# Side-chain changes in a minibinder against Chlorobium NLP/P60

The starting design was a 74-residue helical minibinder that lay against NLP/P60 from Chlorobium through its second and third helices.

Target: MQKFFVHVTQYFGTRYRSGGQTPAGFDCSGFVRFMFSKVFNMELPRSSREMAAIGNKIAKNELQPGDLVFFQTSGSRINHVGIFIGNDTFVHSSLTKGITEDQLKQNYYEKRFAGAVRLFDAYSGIKQKSAEIDSEPS

Starting binder: SEKEKEQEKLRKELIAIFNKYYPKLKDPDIRSDVLYHYERHLSDIKEGKFTRKALENFLKQMKEIEEKDKRLQQ

Co-folded model of the target and the binder:
Amino acid sequence: MQKFFVHVTQYFGTRYRSGGQTPAGFDCSGFVRFMFSKVFNMELPRSSREMAAIGNKIAKNELQPGDLVFFQTSGSRINHVGIFIGNDTFVHSSLTKGITEDQLKQNYYEKRFAGAVRLFDAYSGIKQKSAEIDSEPS
Amino acid sequence: SEKEKEQEKLRKELIAIFNKYYPKLKDPDIRSDVLYHYERHLSDIKEGKFTRKALENFLKQMKEIEEKDKRLQQ
């Protein structure tokens, strides 16, 4: 997870671009897709809505770094995604700030939280780390 | 207050841009993303945080988004 934070900070401030999936510019799901491909060698679906349909559903009080967090406007469908990084904080592609951090307890995001998923096996991450010795999460 | 008057002016312009571009969009994922950005900006207006620069960026983004949406309809 420390290595994930290092990779994320390289992209802070990268501009928003609709349909963007590269450091030339990201939209919300394009950033998430890029990071998971780059850091975890995982190919995620393109849209936030599709991402919310995969992996294990995670309760808000059970979030761990690497979980995807989803938001929706005014009772509509899921339309925004970010990556939880611990300490109530998630990273995402913002139209005005580019890649940035925000807190789940901010009024806007708290009221619009629409779910979370974990894409790794919650118990070890065995899926893609066949050669490494597992360590205890905690 | 002058701050509240500026936010109301920006709100009216934001709504006008949204009403101009949003009905033209066809792709469901594009429409969904635009709704997020629009609501995010409306929230910033209520908090007095919205800026002329952010409004100009929204307009530029909406133009790019419309062009992308049209290409997806090819």

Helix 2 ran past the target's T73, H80, Y108 and Y109, while helix 3 met the loops carrying target R15, Y16, S18 and L95. All structures here were computed, and every verdict on binding came from a predicted score for the interface, not a measurement. Each variant made one change to the reference, meaning the best binder up to that point.

## Helix 2 and the rim of the site

The first change was R40A, at a helix 2 arginine that rested against target Y108. It produced a large predicted gain and became the reference. Alanine kept that contact, while binder L35 reached target T73 and binder H37 reached target S94, though a few other contacts lapsed. Removing the long, charged side chain probably let the helix settle better against the tyrosine.

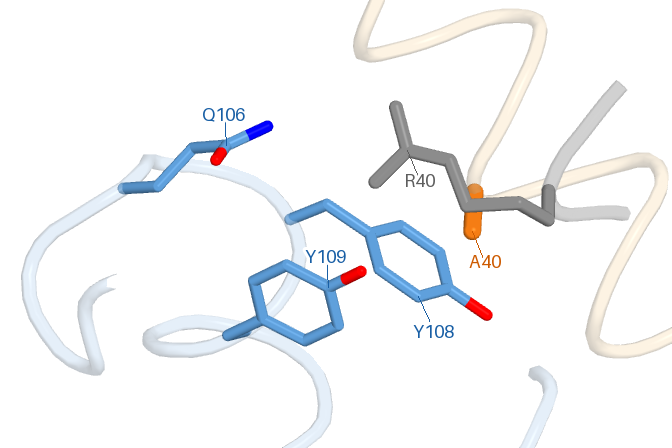
R40A beside target Q106, Y108 and Y109, with the old side chain gray, the new one orange and target residues blue. In every panel, a dashed line is a polar contact in that particular model; only those that persist from model to model count as bonds in the text.

Next door, E39Y replaced a glutamate that touched target T73, hydrogen-bonded to target Y108 and formed a salt bridge with target R112. The variant scored far below the reference, and no reliable pose emerged. Tyrosine gave up the negative charge and may have been too bulky here.

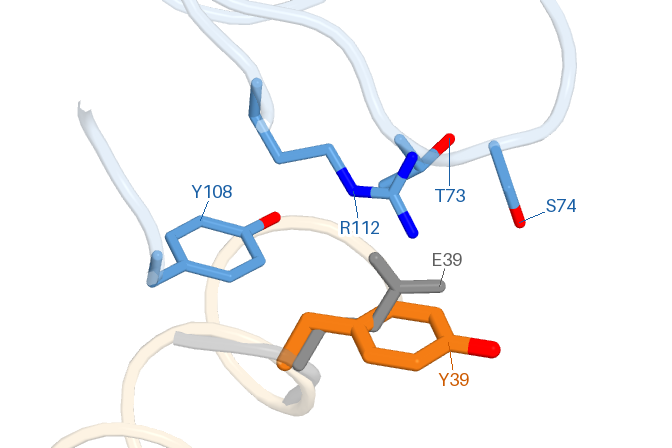
E39Y laid onto the earlier design's pose, with target T73, S74, Y108 and R112.

K68A shortened a helix 3 lysine that hydrogen-bonded to both the backbone and side chain of target S18. This was predicted to be severely damaging, leaving the binder's placement uncertain. A methyl group cannot make those bonds, which may have anchored this end of the helix.

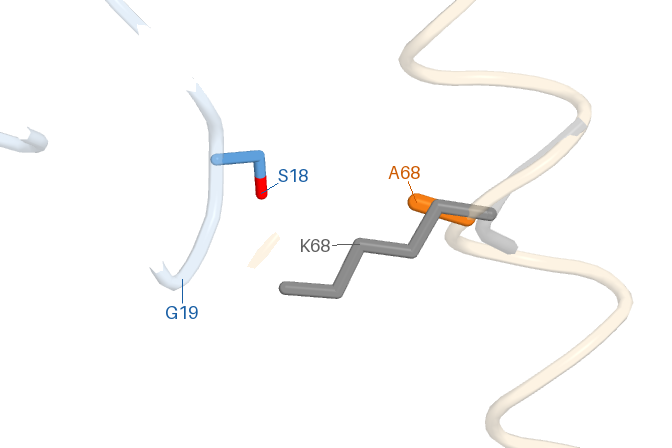
K68A superimposed on the earlier pose, near target S18 and G19.

At the end of helix 2, E47L changed a glutamate lying against target Q106. It came out far behind in the prediction, without a convincing docked arrangement. This edge may prefer a polar residue, although one contact hardly explained so large a loss.

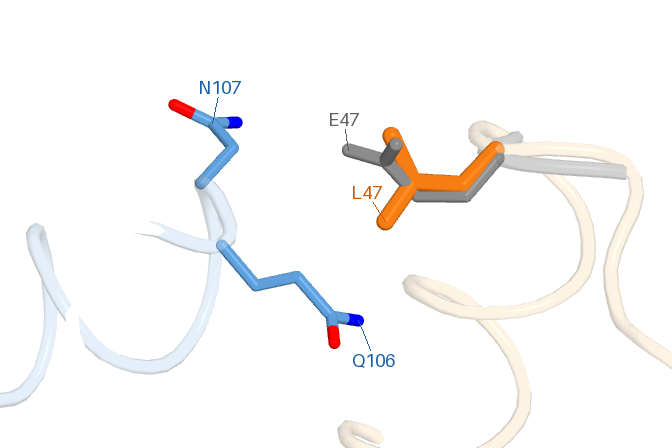
E47L overlaid on the earlier pose, beside target Q106 and N107.

## The aromatic patch and helix 1

A40I enlarged the alanine facing target Y108. The result was far inferior by the score, and the complex could not be modelled with confidence. Isoleucine branches close to the backbone and plausibly crowded the tyrosine.

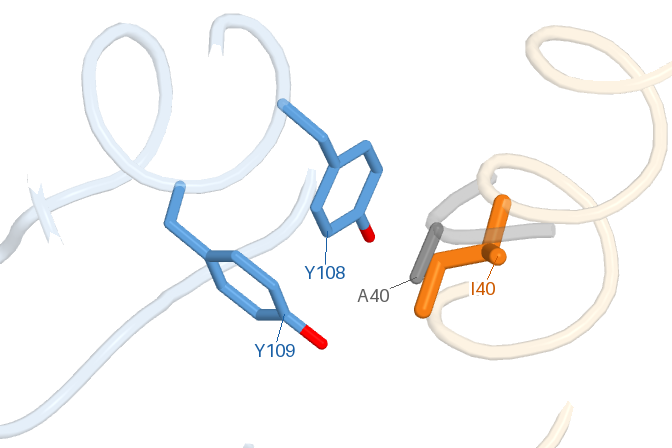
A40I with target Y108 and Y109.

Y36F removed the hydroxyl from a helix 2 tyrosine that hydrogen-bonded to target H80 and nestled against H80, Y108 and Y109. The change was predicted to be advantageous, and the reference now carried R40A/Y36F. Phenylalanine kept those neighbours and also contacted target F71, T73 and N79. A plain ring apparently fitted this largely aromatic pocket well enough to outweigh the lost hydrogen bond.

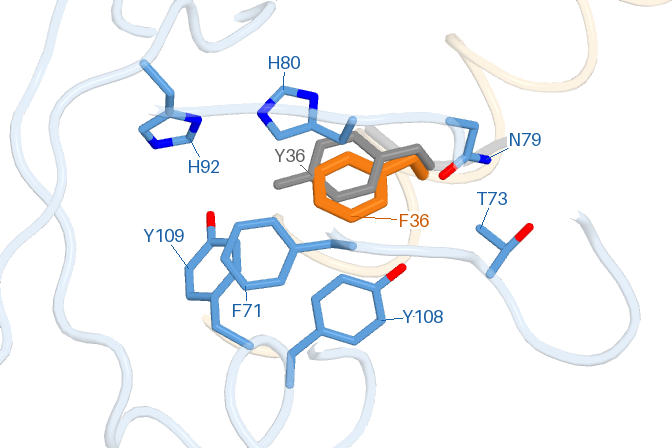
Y36F among target F71, T73, N79, H80, H92, Y108 and Y109.

Q7M altered a helix 1 residue with no consistent contact to the target. It was predicted to be tolerated, with no real gain, so the reference stood. Methionine also stayed clear of the target. Elsewhere, binder E47 gained a hydrogen bond to the backbone of target N107, and binder K49 lost its links to target D102 and Q106.

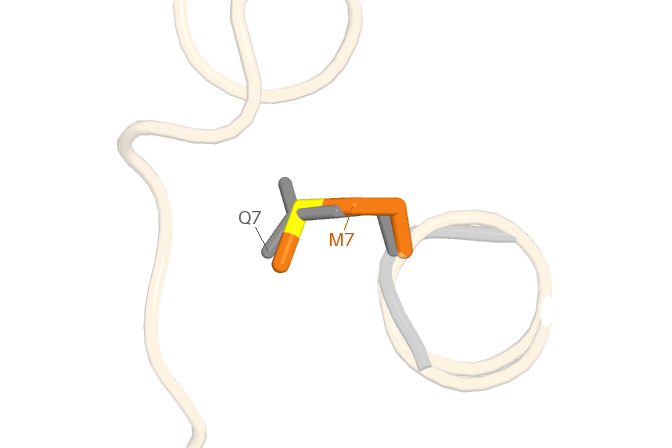
Q7M, with no target residue close enough to draw.

E39D trimmed one carbon from the glutamate, which in this reference touched and hydrogen-bonded to target Y108. A large predicted loss followed. Aspartate still touched the ring but lacked the hydrogen bond, and binder L35 left target T73. Since the charge was unchanged, reach seemed to matter. Together with the tyrosine variant, this suggested a need for glutamate's particular length and shape.

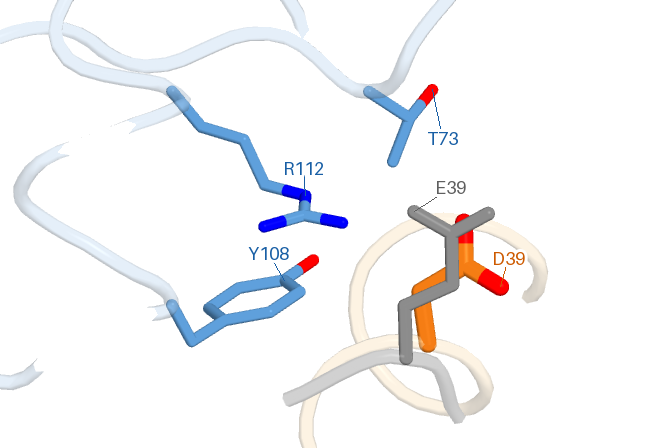
E39D near target T73, Y108 and R112.

## Around target L95 and T96

On helix 3, I65T replaced an isoleucine that only grazed target S18 and L95. It scored below the reference. Threonine made no lasting target contact. Its smaller, more polar side chain may have given less nonpolar cover or supported the helix less well.

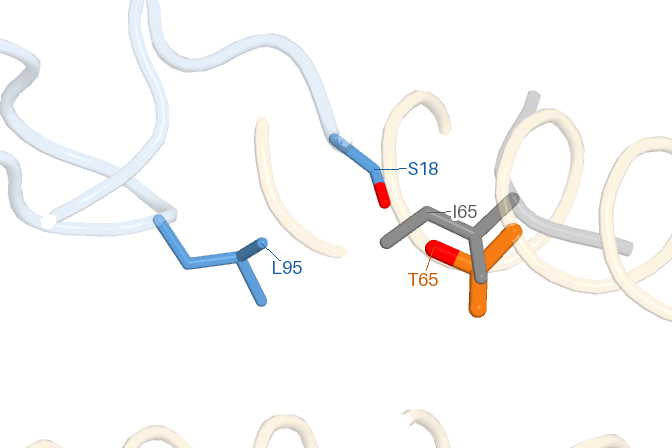
I65T beside target S18 and L95.

H41L exchanged a helix 2 histidine that lay against target T96 and hydrogen-bonded to it. This variant came out behind in the prediction. Leucine preserved the packing but could not supply the bond, and binder S43 and E47 lost contact with target Q106. The threonine seemed to favor a polar partner.

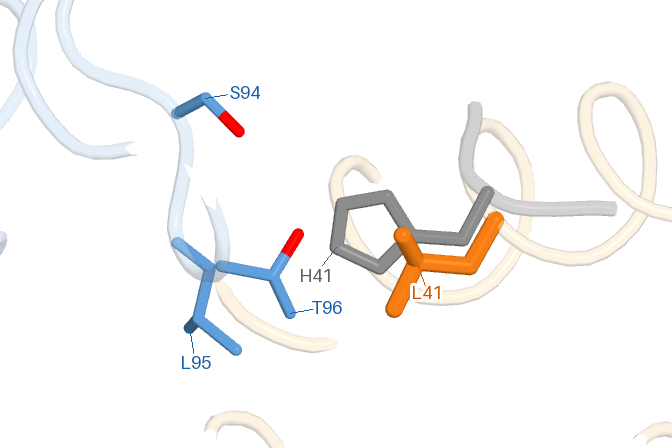
H41L with target S94, L95 and T96.

F50L changed a phenylalanine in the loop between helices 2 and 3, which just brushed target T96. It was predicted to be strongly damaging. Leucine had no persistent target contact, and binder S43 and D44 lost their hydrogen bonds to target Q106. The ring may have braced the binder's own loop, since its direct contact seemed too slight to account for the result.

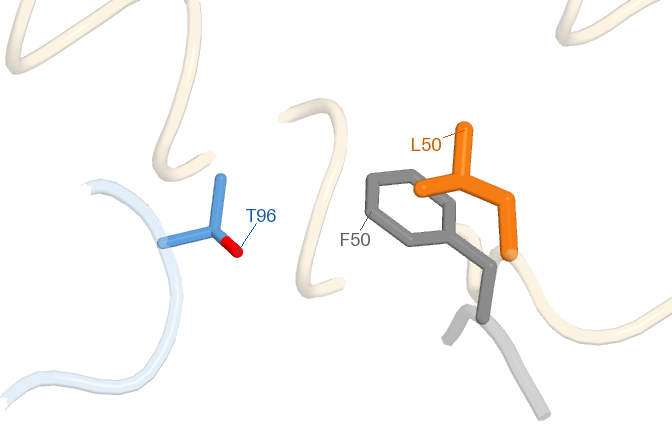
F50L near target T96.

## Target Y108 and the charged edge

A40M put a long, flexible side chain where alanine now met both target Y108 and Y109. It fell far below the reference in the prediction. Methionine touched both rings, but binder E39 lost its hydrogen bond to Y108, and binder L35 and S43 lost contacts too. Arginine, isoleucine and methionine had all trailed alanine, pointing to limited room.

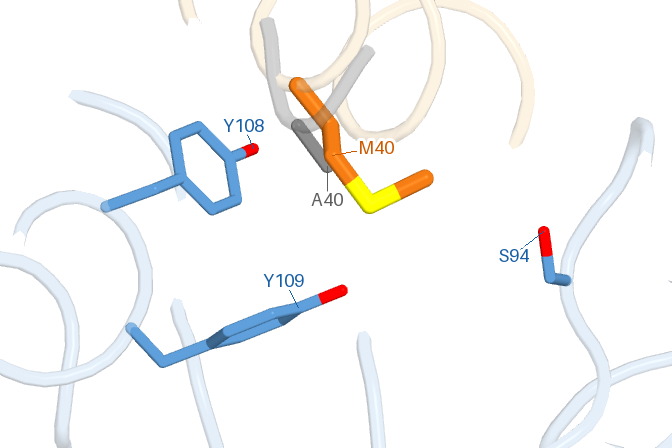
A40M against target S94, Y108 and Y109.

D44K reversed the charge of a helix 2 aspartate that hydrogen-bonded to target Q106 and sat near the like-charged target D102. The outcome was a large predicted loss. Lysine kept the hydrogen bond and formed a salt bridge with D102, but it also approached the positive target K97, while binder K49 lost its own bridge to D102. The new pairing may simply have displaced an existing one and added repulsion.

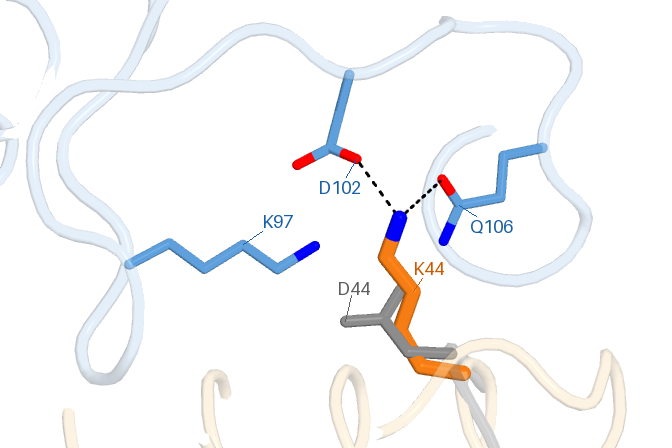
D44K with target K97, D102 and Q106.

D44E lengthened the same aspartate, the partner of target Q106, while keeping its charge. It scored about level with the reference and was not carried forward. Glutamate only skimmed target K97 and Y109. Binder S43, E47 and K49 lost the same contacts as in the lysine variant, so the positive charge looked the likelier cause of that earlier drop.

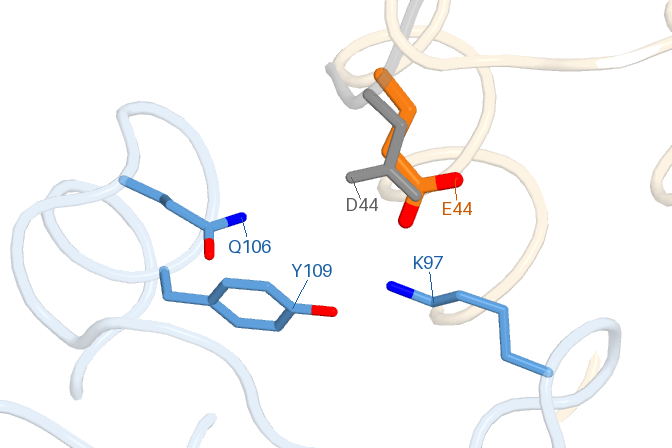
D44E near target K97, Q106 and Y109.

## Along helix 3

A54K lengthened an alanine that made only glancing contact with target T96. It was markedly inferior by the score. Lysine pressed against target T96 and K97, putting two positive charges together. Repulsion, perhaps with crowding, was the likely cost.

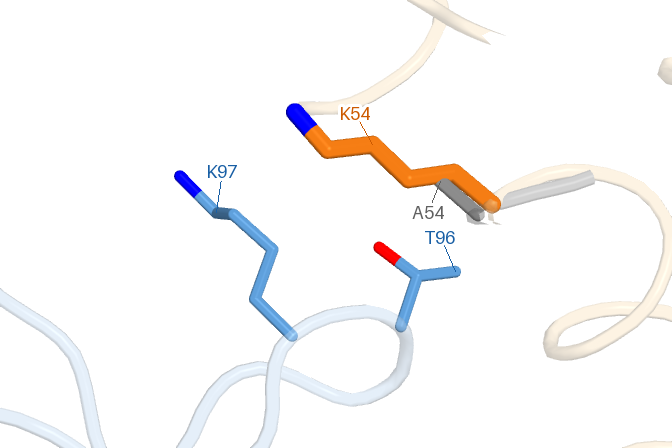
A54K beside target T96 and K97.

Q61L replaced a glutamine that hydrogen-bonded to the backbone of target Y16 and lay against Y16 and L95. The prediction put it far behind the reference. Leucine retained only the L95 contact. With no amide to bond to the backbone, it probably loosened the hold on the Y16 loop.

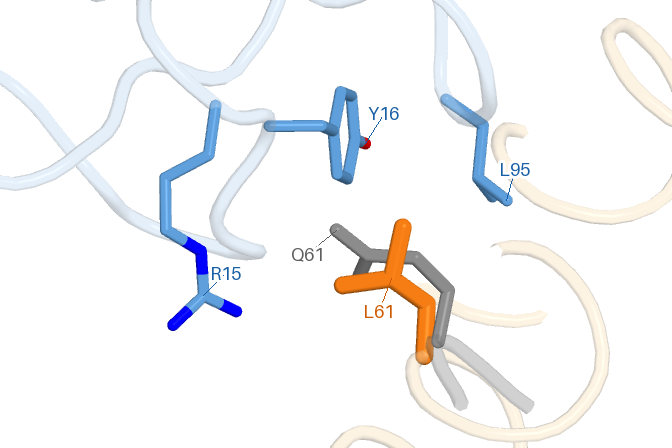
Q61L with target R15, Y16 and L95.

## What the target wants

The best design was R40A/Y36F, far superior to the start by the score and with a confidently predicted interface.

Final binder: SEKEKEQEKLRKELIAIFNKYYPKLKDPDIRSDVLFHYEAHLSDIKEGKFTRKALENFLKQMKEIEEKDKRLQQ

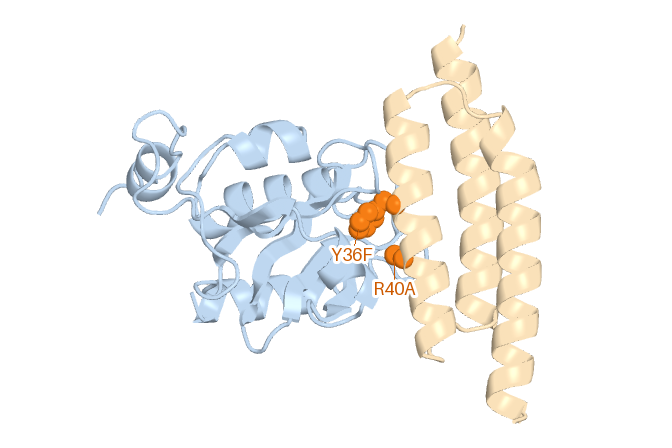
The final complex, with the target pale blue, the binder pale orange and the side chains that differ from the start as orange spheres.

The predictions favored a close fit of helix 2 against target Y108 and Y109, with phenylalanine at binder position 36, a small alanine at 40 and a full-length glutamate at 39. Around that core they favored polar partners: binder H41 for target T96, E47 for Q106, Q61 for the Y16 backbone and K68 for S18. Binder F50 and I65 were worth keeping despite their light contacts, and either acidic residue served at 44. Binder D29 and E64 formed modelled salt bridges with target R49 and R15, but were never varied.

The changes to avoid, by these predictions, were bulk at position 40, lysine near target K97, and nonpolar replacements for the polar contacts around the rim.